Fitting a nanobody to a helix and strand of an Amphi-Trp domain

How can a binder cover greasy side chains while also satisfying the charges and backbone groups beside them? That is the problem posed by this bacterial Amphi-Trp domain-containing protein, where a helix and a neighboring strand present aromatic, aliphatic and charged residues close together. The structures and outcomes here all come from computation, and none reflects a measured affinity.

The target sequence is: MSQDDKFEFESVQDSRTIQKYLQALQDGFAEGRIVLKSEGSEICLHPGGYMKFEVSVKKKGSENKLAIKVGWKDKSDESPASGTISITS

The starting nanobody is: QVQLVESGGGLVQAGGSLRLSCAASESISSLYSMGWFRQAPGPEREFVATINLLADTTYYRNSVKGRFTISRDNAKNTVYLQMNNMKPEDTAVYYCAADKAIVFGPFGNYDYWGQGTQVTVSS

Computed backbone of the complex, before any changes:
Amino acid sequence: MSQDDKFEFESVQDSRTIQKYLQALQDGFAEGRIVLKSEGSEICLHPGGYMKFEVSVKKKGSENKLAIKVGWKDKSDESPASGTISITS
Amino acid sequence: QVQLVESGGGLVQAGGSLRLSCAASESISSLYSMGWFRQAPGPEREFVATINLLADTTYYRNSVKGRFTISRDNAKNTVYLQMNNMKPEDTAVYYCAADKAIVFGPFGNYDYWGQGTQVTVSS
Repeated sequence: MSQDDKFEFESVQDSRTIQKYLQALQDGFAEGRIVLKSEGSEICLHPGGYMKFEVSVKKKGSENKLAIKVGWKDKSDESPASGTISITS
Repeated sequence: QVQLVESGGGLVQAGGSLRLSCAASESISSLYSMGWFRQAPGPEREFVATINLLADTTYYRNSVKGRFTISRDNAKNTVYLQMNNMKPEDTAVYYCAADKAIVFGPFGNYDYWGQGTQVTVSS
């Protein structure tokens, strides 16, 4: 049931290219919208609120892996509170 | 809203060359992917070449590899398609496409499209 909600990609990239992808992700977090696309696959994410931020490193011999995970819940359906009353008189 | 304007189409003899240009209304540093597609008389628009502007990687339809080259000029907000050794089967309307999404791999669905430029290769 997760194929429509799953986006995966891997490649070999140099440091400069990784920096460009990270900058694009930074811009997406600042805007609250991240759209990822590949051949035949697309996902739109709306990061916001307080988010779980995890950094992990695994080092074995000469091999190093860095992983960054960011998790959040989509905003709950807030009924338009503009109909909820603020009273002044 | 990204607007794309193609130019450089026309008539060329088989074996000749053309260079298509696609000018974007926004800086191409704010676009993450651009590409060229074409549609001959017939049902479907087909992939020709794409460039991932983050990774600086290019991808080509097999039938154009070695003959066509996609490139970019950030200062002019322009992406080019150099078409060499052209063949009659290259005859089509060529469309520029672009996207602001973070694109991985060869290409993705594109949100922004130009109006197209006709390329005709005579025998």

Residues are numbered sequentially along each chain, not by an antibody scheme. In the starting model, the binder's CDR1 and CDR2 loops meet the target helix, while CDR3 touches the helix and pairs its backbone with the strand. Each design is compared with the reference, the best design so far, which is initially this nanobody.

All told, the F104Q variant is predicted to bind the target more weakly. In the reference, Phe104 of CDR3 packs against the target's Phe7, Phe9, Tyr21 and Leu36, and forms a backbone hydrogen bond with its Lys37. With glutamine, the complex cannot be modeled reliably. A polar amide is probably a poor substitute for a ring in such oily surroundings.

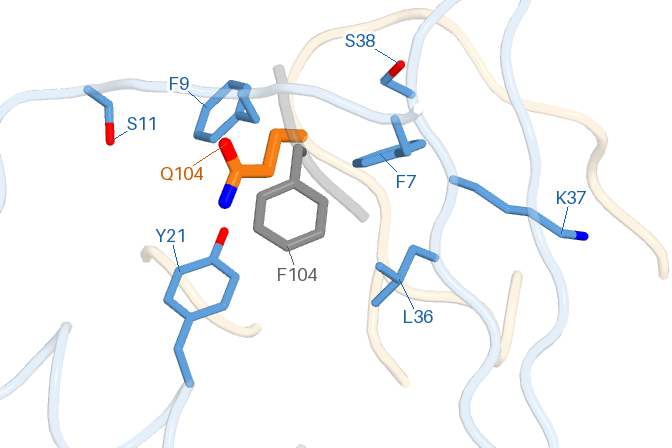
F104Q overlaid on the earlier pose near target Phe7, Phe9, Tyr21 and Leu36, with the old side chain gray, the new one orange and target residues blue. Dashes in these pictures mark polar contacts in a single prediction; the text goes by what most predictions agree on, which may be fewer bonds.

When F104N is modeled, the complex is destabilized. Asparagine offers the same amide on a shorter side chain, and again no trustworthy pose emerges. The likely cost is the same loss of nonpolar packing, and the reference keeps Phe104.

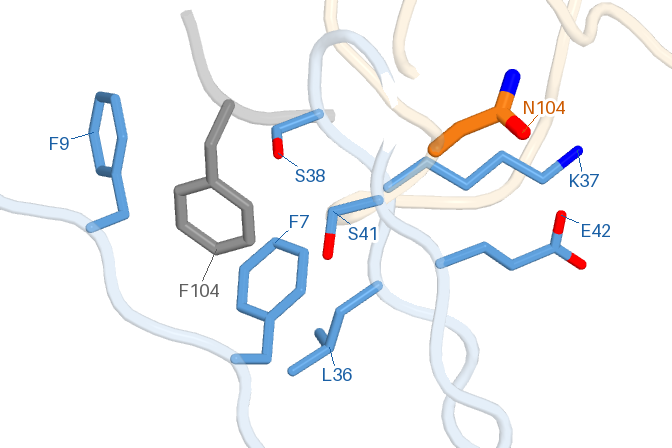
F104N overlaid on the earlier pose, with target Phe7, Phe9, Leu36 and Lys37.

G108L is predicted to be favorable for binding. Gly108 in CDR3 only grazes the target's Ser38, and the leucine has no consistent contact with the target, so contacts do not explain the gain. Replacing a flexible glycine may restrict the loop to more useful shapes. This design becomes the reference.

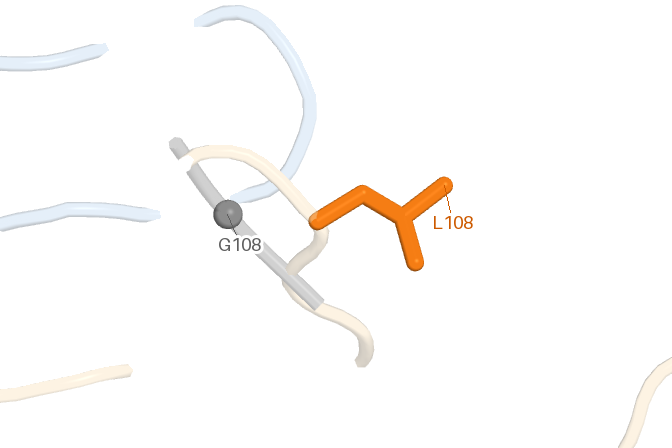
G108L, with the old binder overlaid on the new pose and no target residue near enough to draw.

In silico, I102Y should lower affinity sharply. The binder's Ile102 sits between helix and strand, against target Tyr21, Ala24, Leu25 and Leu36, and its backbone hydrogen-bonds to Val35 and Lys37. The tyrosine variant has no dependable pose. Its long ring and hydroxyl may not fit a space suited to a compact hydrocarbon, and crowding here could also disturb the backbone pairing. Ile102 stays.

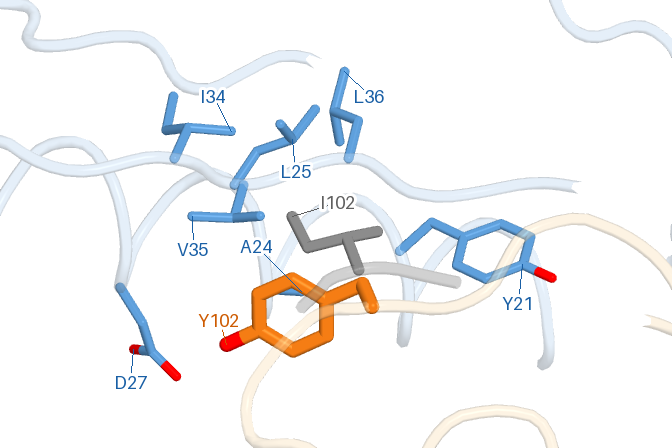
I102Y among target Tyr21, Ala24, Leu25, Val35 and Leu36.

For F107L, predicted affinity goes up by a large margin. In the current reference, Phe107 of CDR3 rests against the target's Lys37, and leucine does the same. Lysine has a hydrocarbon stem that nonpolar groups can cover, and the smaller leucine may fit it more comfortably, although the unchanged contact leaves the size of the gain unexplained. The reference now carries both G108L and F107L.

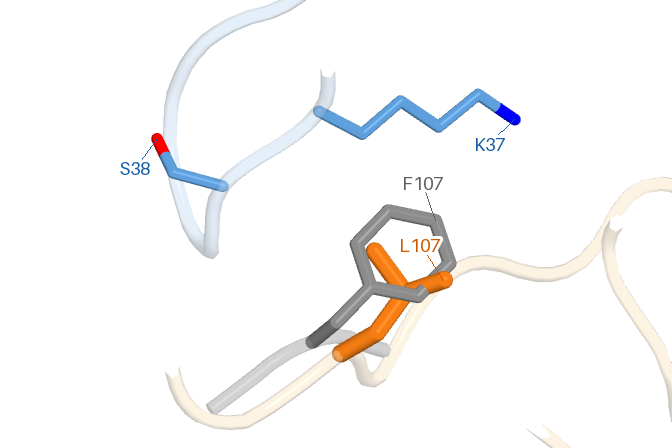
F107L beside target Lys37 and Ser38.

Overall, the T57S variant is expected to bind about as well as the reference. Neither threonine nor serine at this CDR2 position keeps in contact with the target, so removing a methyl group plausibly costs the interface little. The change is not carried forward.

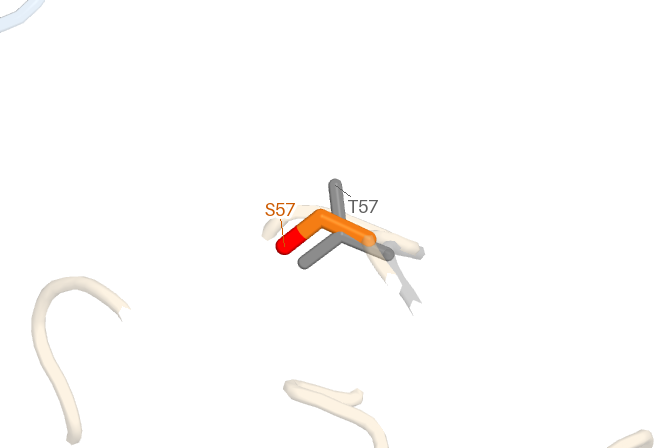
T57S, with no target residue close enough to show.

Modeling D56E leaves the complex essentially unaffected. Asp56 in CDR2 forms a salt bridge with Lys20 on the target helix, and the longer glutamate reaches Arg16 as well. The added pairing brings no clear benefit, perhaps because it competes with water and restrains flexible side chains. The reference retains aspartate.

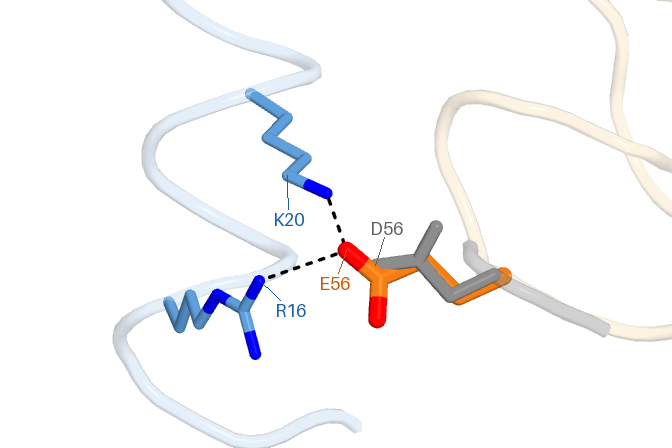
D56E with target Arg16 and Lys20.

L54N is strongly unfavorable for predicted binding. Leu54, also in CDR2, lies against the target's Lys20 and Tyr21, whereas the asparagine variant cannot be placed with confidence. The side chains are similar in shape, which suggests that polarity is the trouble: a lysine stem and a tyrosine ring offer largely nonpolar surface. Leucine is kept.

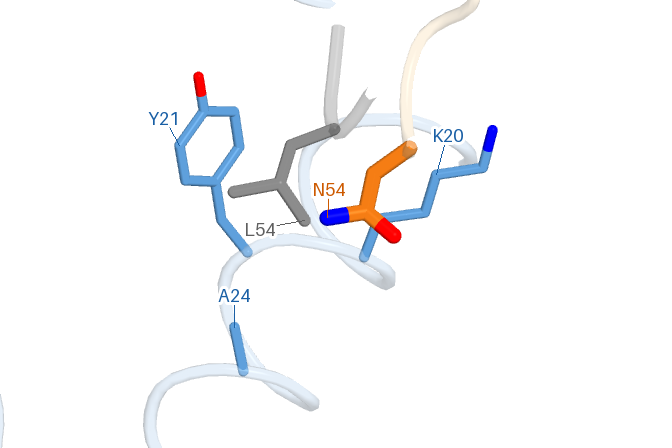
L54N overlaid on the earlier pose, near target Lys20, Tyr21 and Ala24.

In silico, L31I, S33A and Y110F together should raise affinity. Binder positions 31 and 33 are in CDR1 and position 110 is in CDR3, and none touches the target consistently before or after. Elsewhere, the binder's Asn109 recovers a hydrogen bond to Lys37, involving the backbone, that was present in the starting model. A subtle shift in loop packing could be responsible, but no single change can be credited. All three enter the reference.

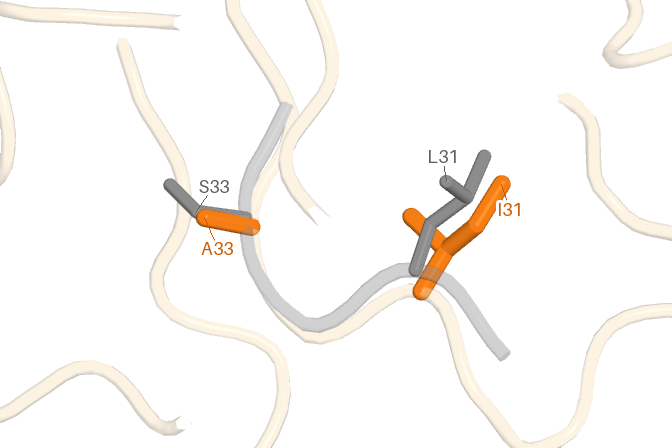
L31I and S33A, with no target residue within drawing range.

With I102V, V103L and D111E combined, predicted affinity falls steeply. In the reference CDR3, Ile102 packs between helix and strand, the backbone of Val103 hydrogen-bonds to target Tyr21, and Asp111 forms a salt bridge with target Lys37. The variant yields no reliable pose. Each change looks conservative, yet valine could leave a cavity, leucine could shift the backbone, and glutamate could misplace the charge. Their effects cannot be separated, and none is kept.

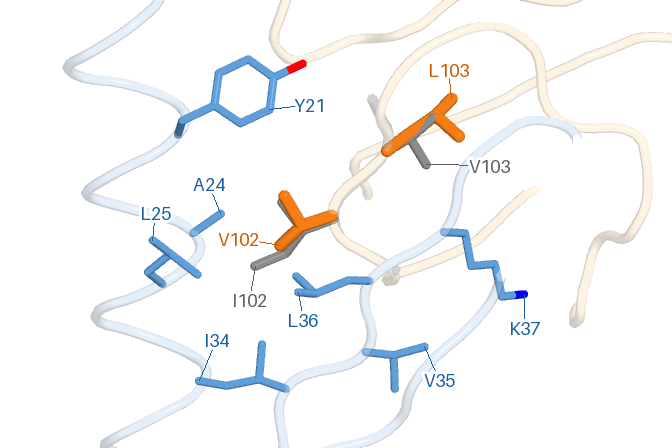
I102V and V103L near target Tyr21, Ala24, Leu25, Leu36 and Lys37.

On balance, the F104A variant is predicted to bind more weakly. Of the target residues that Phe104 covers, alanine retains only Phe9, and the backbone bond to Lys37 disappears. The binder's Leu54 and Ala55 gain contacts with target Ala24 and Tyr21, respectively, without making up the loss. Since alanine, glutamine and asparagine all fall short, this position appears to need size as well as nonpolar character. Phe104 remains.

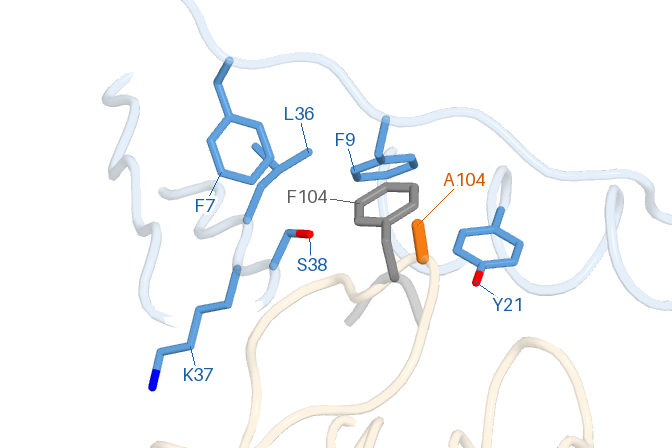
F104A facing target Phe7, Phe9, Tyr21 and Leu36.

When G105F is modeled, the complex is greatly destabilized. Gly105 in CDR3 just brushes the target's Phe9. The new ring packs against Phe9 and Glu39, and the binder's Leu54 picks up target Ala24, so the loss comes despite added contact. Glycine may permit a backbone shape or close approach that a bulky residue hinders. The change is dropped.

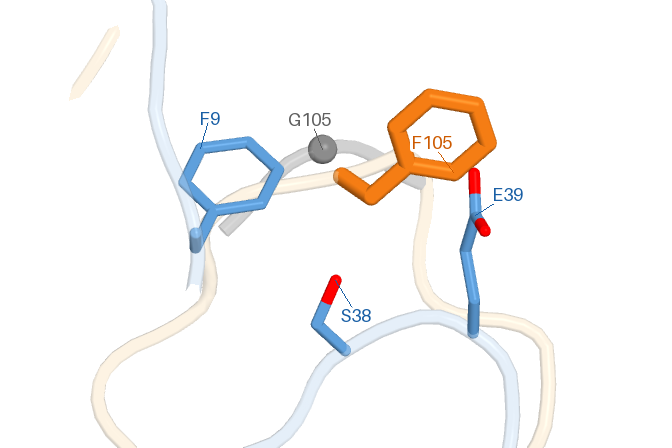
G105F beside target Phe9, Ser38 and Glu39.

G105K is computed to be highly unfavorable for binding. Lysine might in principle pair with the target's nearby Glu39, but no credible pose replaces glycine's light touch on Phe9. Poor results with both an aromatic and a charged side chain point toward a shortage of room or backbone freedom. The reference keeps Gly105.

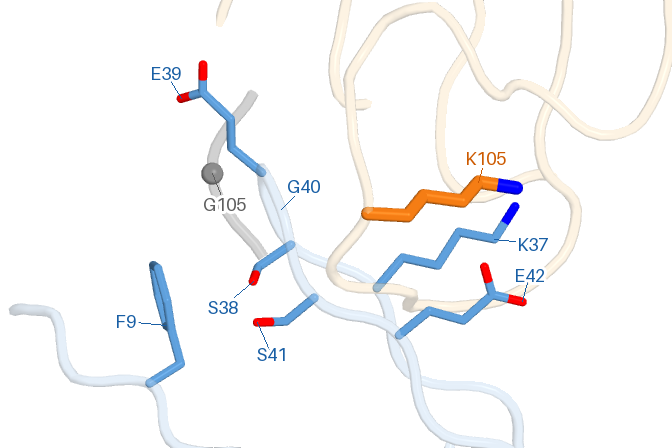
G105K overlaid on the earlier pose, near target Phe9, Glu39 and Glu42.

In silico, A101D should reduce affinity considerably. Ala101 in CDR3 packs against Val35 and Lys37 of the target strand. Aspartate keeps that packing and forms salt bridges with Arg33 and Lys37, but it also approaches the negative Glu42, and the binder's Asn109 loses its bond to Lys37. Repulsion and the cost of stripping water from a carboxylate probably outweigh the new pairings. Alanine stays.

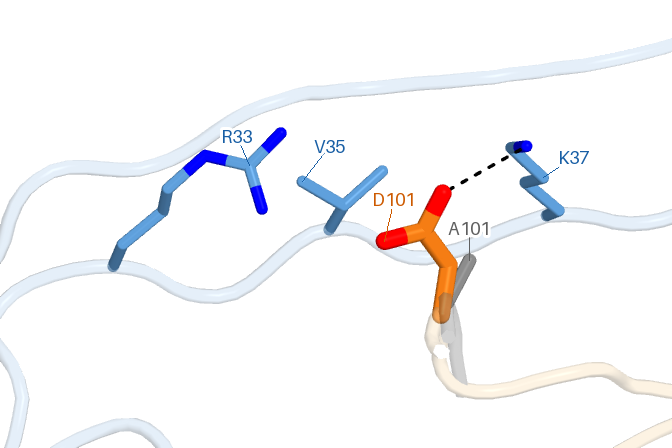
A101D with target Arg33, Val35 and Lys37.

For P106G, predicted affinity is roughly flat. Pro106 of CDR3 leans on the target's Glu39. Glycine makes a backbone hydrogen bond to that residue instead, and the binder's Leu108 now packs against it too. These gains may offset the loss of proline's packing and rigidity. The reference is unchanged.

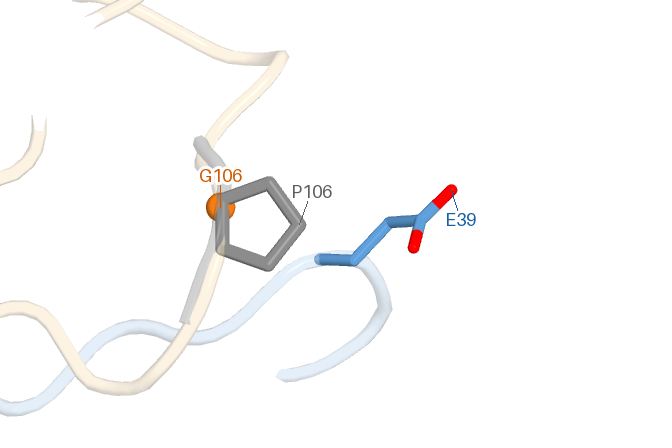
P106G next to target Glu39.

All told, the Y32F variant is predicted to bind much as the reference does. Tyr32 in CDR1 packs against Ala24 of the target helix, and phenylalanine preserves the contact, so the hydroxyl seems to contribute little. Tyrosine is retained.

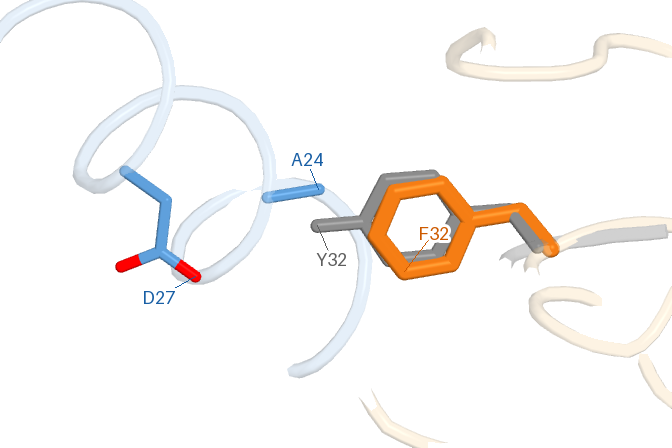
Y32F near target Ala24 and Asp27.

The best design carries L31I, S33A, F107L, G108L and Y110F. It is predicted to bind far better than the starting nanobody, though confidence in its modeled interface is only moderate.

Its sequence is: QVQLVESGGGLVQAGGSLRLSCAASESISSIYAMGWFRQAPGPEREFVATINLLADTTYYRNSVKGRFTISRDNAKNTVYLQMNNMKPEDTAVYYCAADKAIVFGPLLNFDYWGQGTQVTVSS

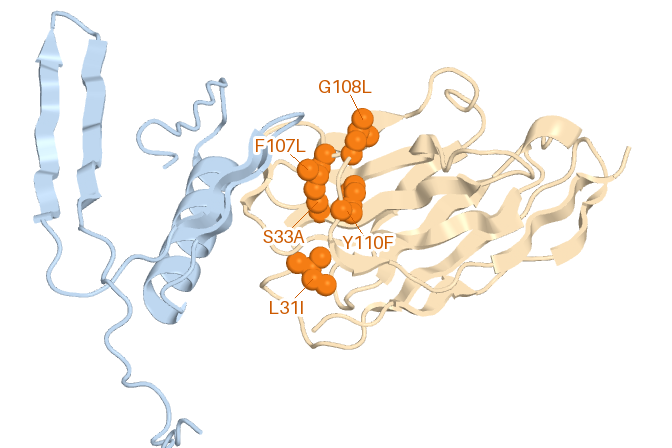
The whole final complex, with the target pale blue, the binder pale orange and side chains that differ from the start as orange spheres.

For this target, the predictions favor a nonpolar CDR3 core held against the strand by backbone hydrogen bonds. Binder position 102 suits isoleucine, between target Tyr21, Ala24, Leu25 and Leu36, while position 104 suits a large hydrophobic ring against Phe7, Phe9, Tyr21 and Leu36. Around the target's Lys37, the favored design places a small neutral residue at 101 and leucine at 107, with Asp99 and Asp111 supplying countercharge. Along the helix, the binder does well with leucine at 54, either acid at 56 and either tyrosine or phenylalanine at 32. Leu108 and the combination of Ile31, Ala33 and Phe110 appear to help indirectly.

The predictions argue against amides at binder positions 54 and 104, alanine at 104, tyrosine at 102, aspartate at 101 and large side chains in place of Gly105. They favor preserving the close nonpolar fit over adding salt bridges or bulk to reach more of the target.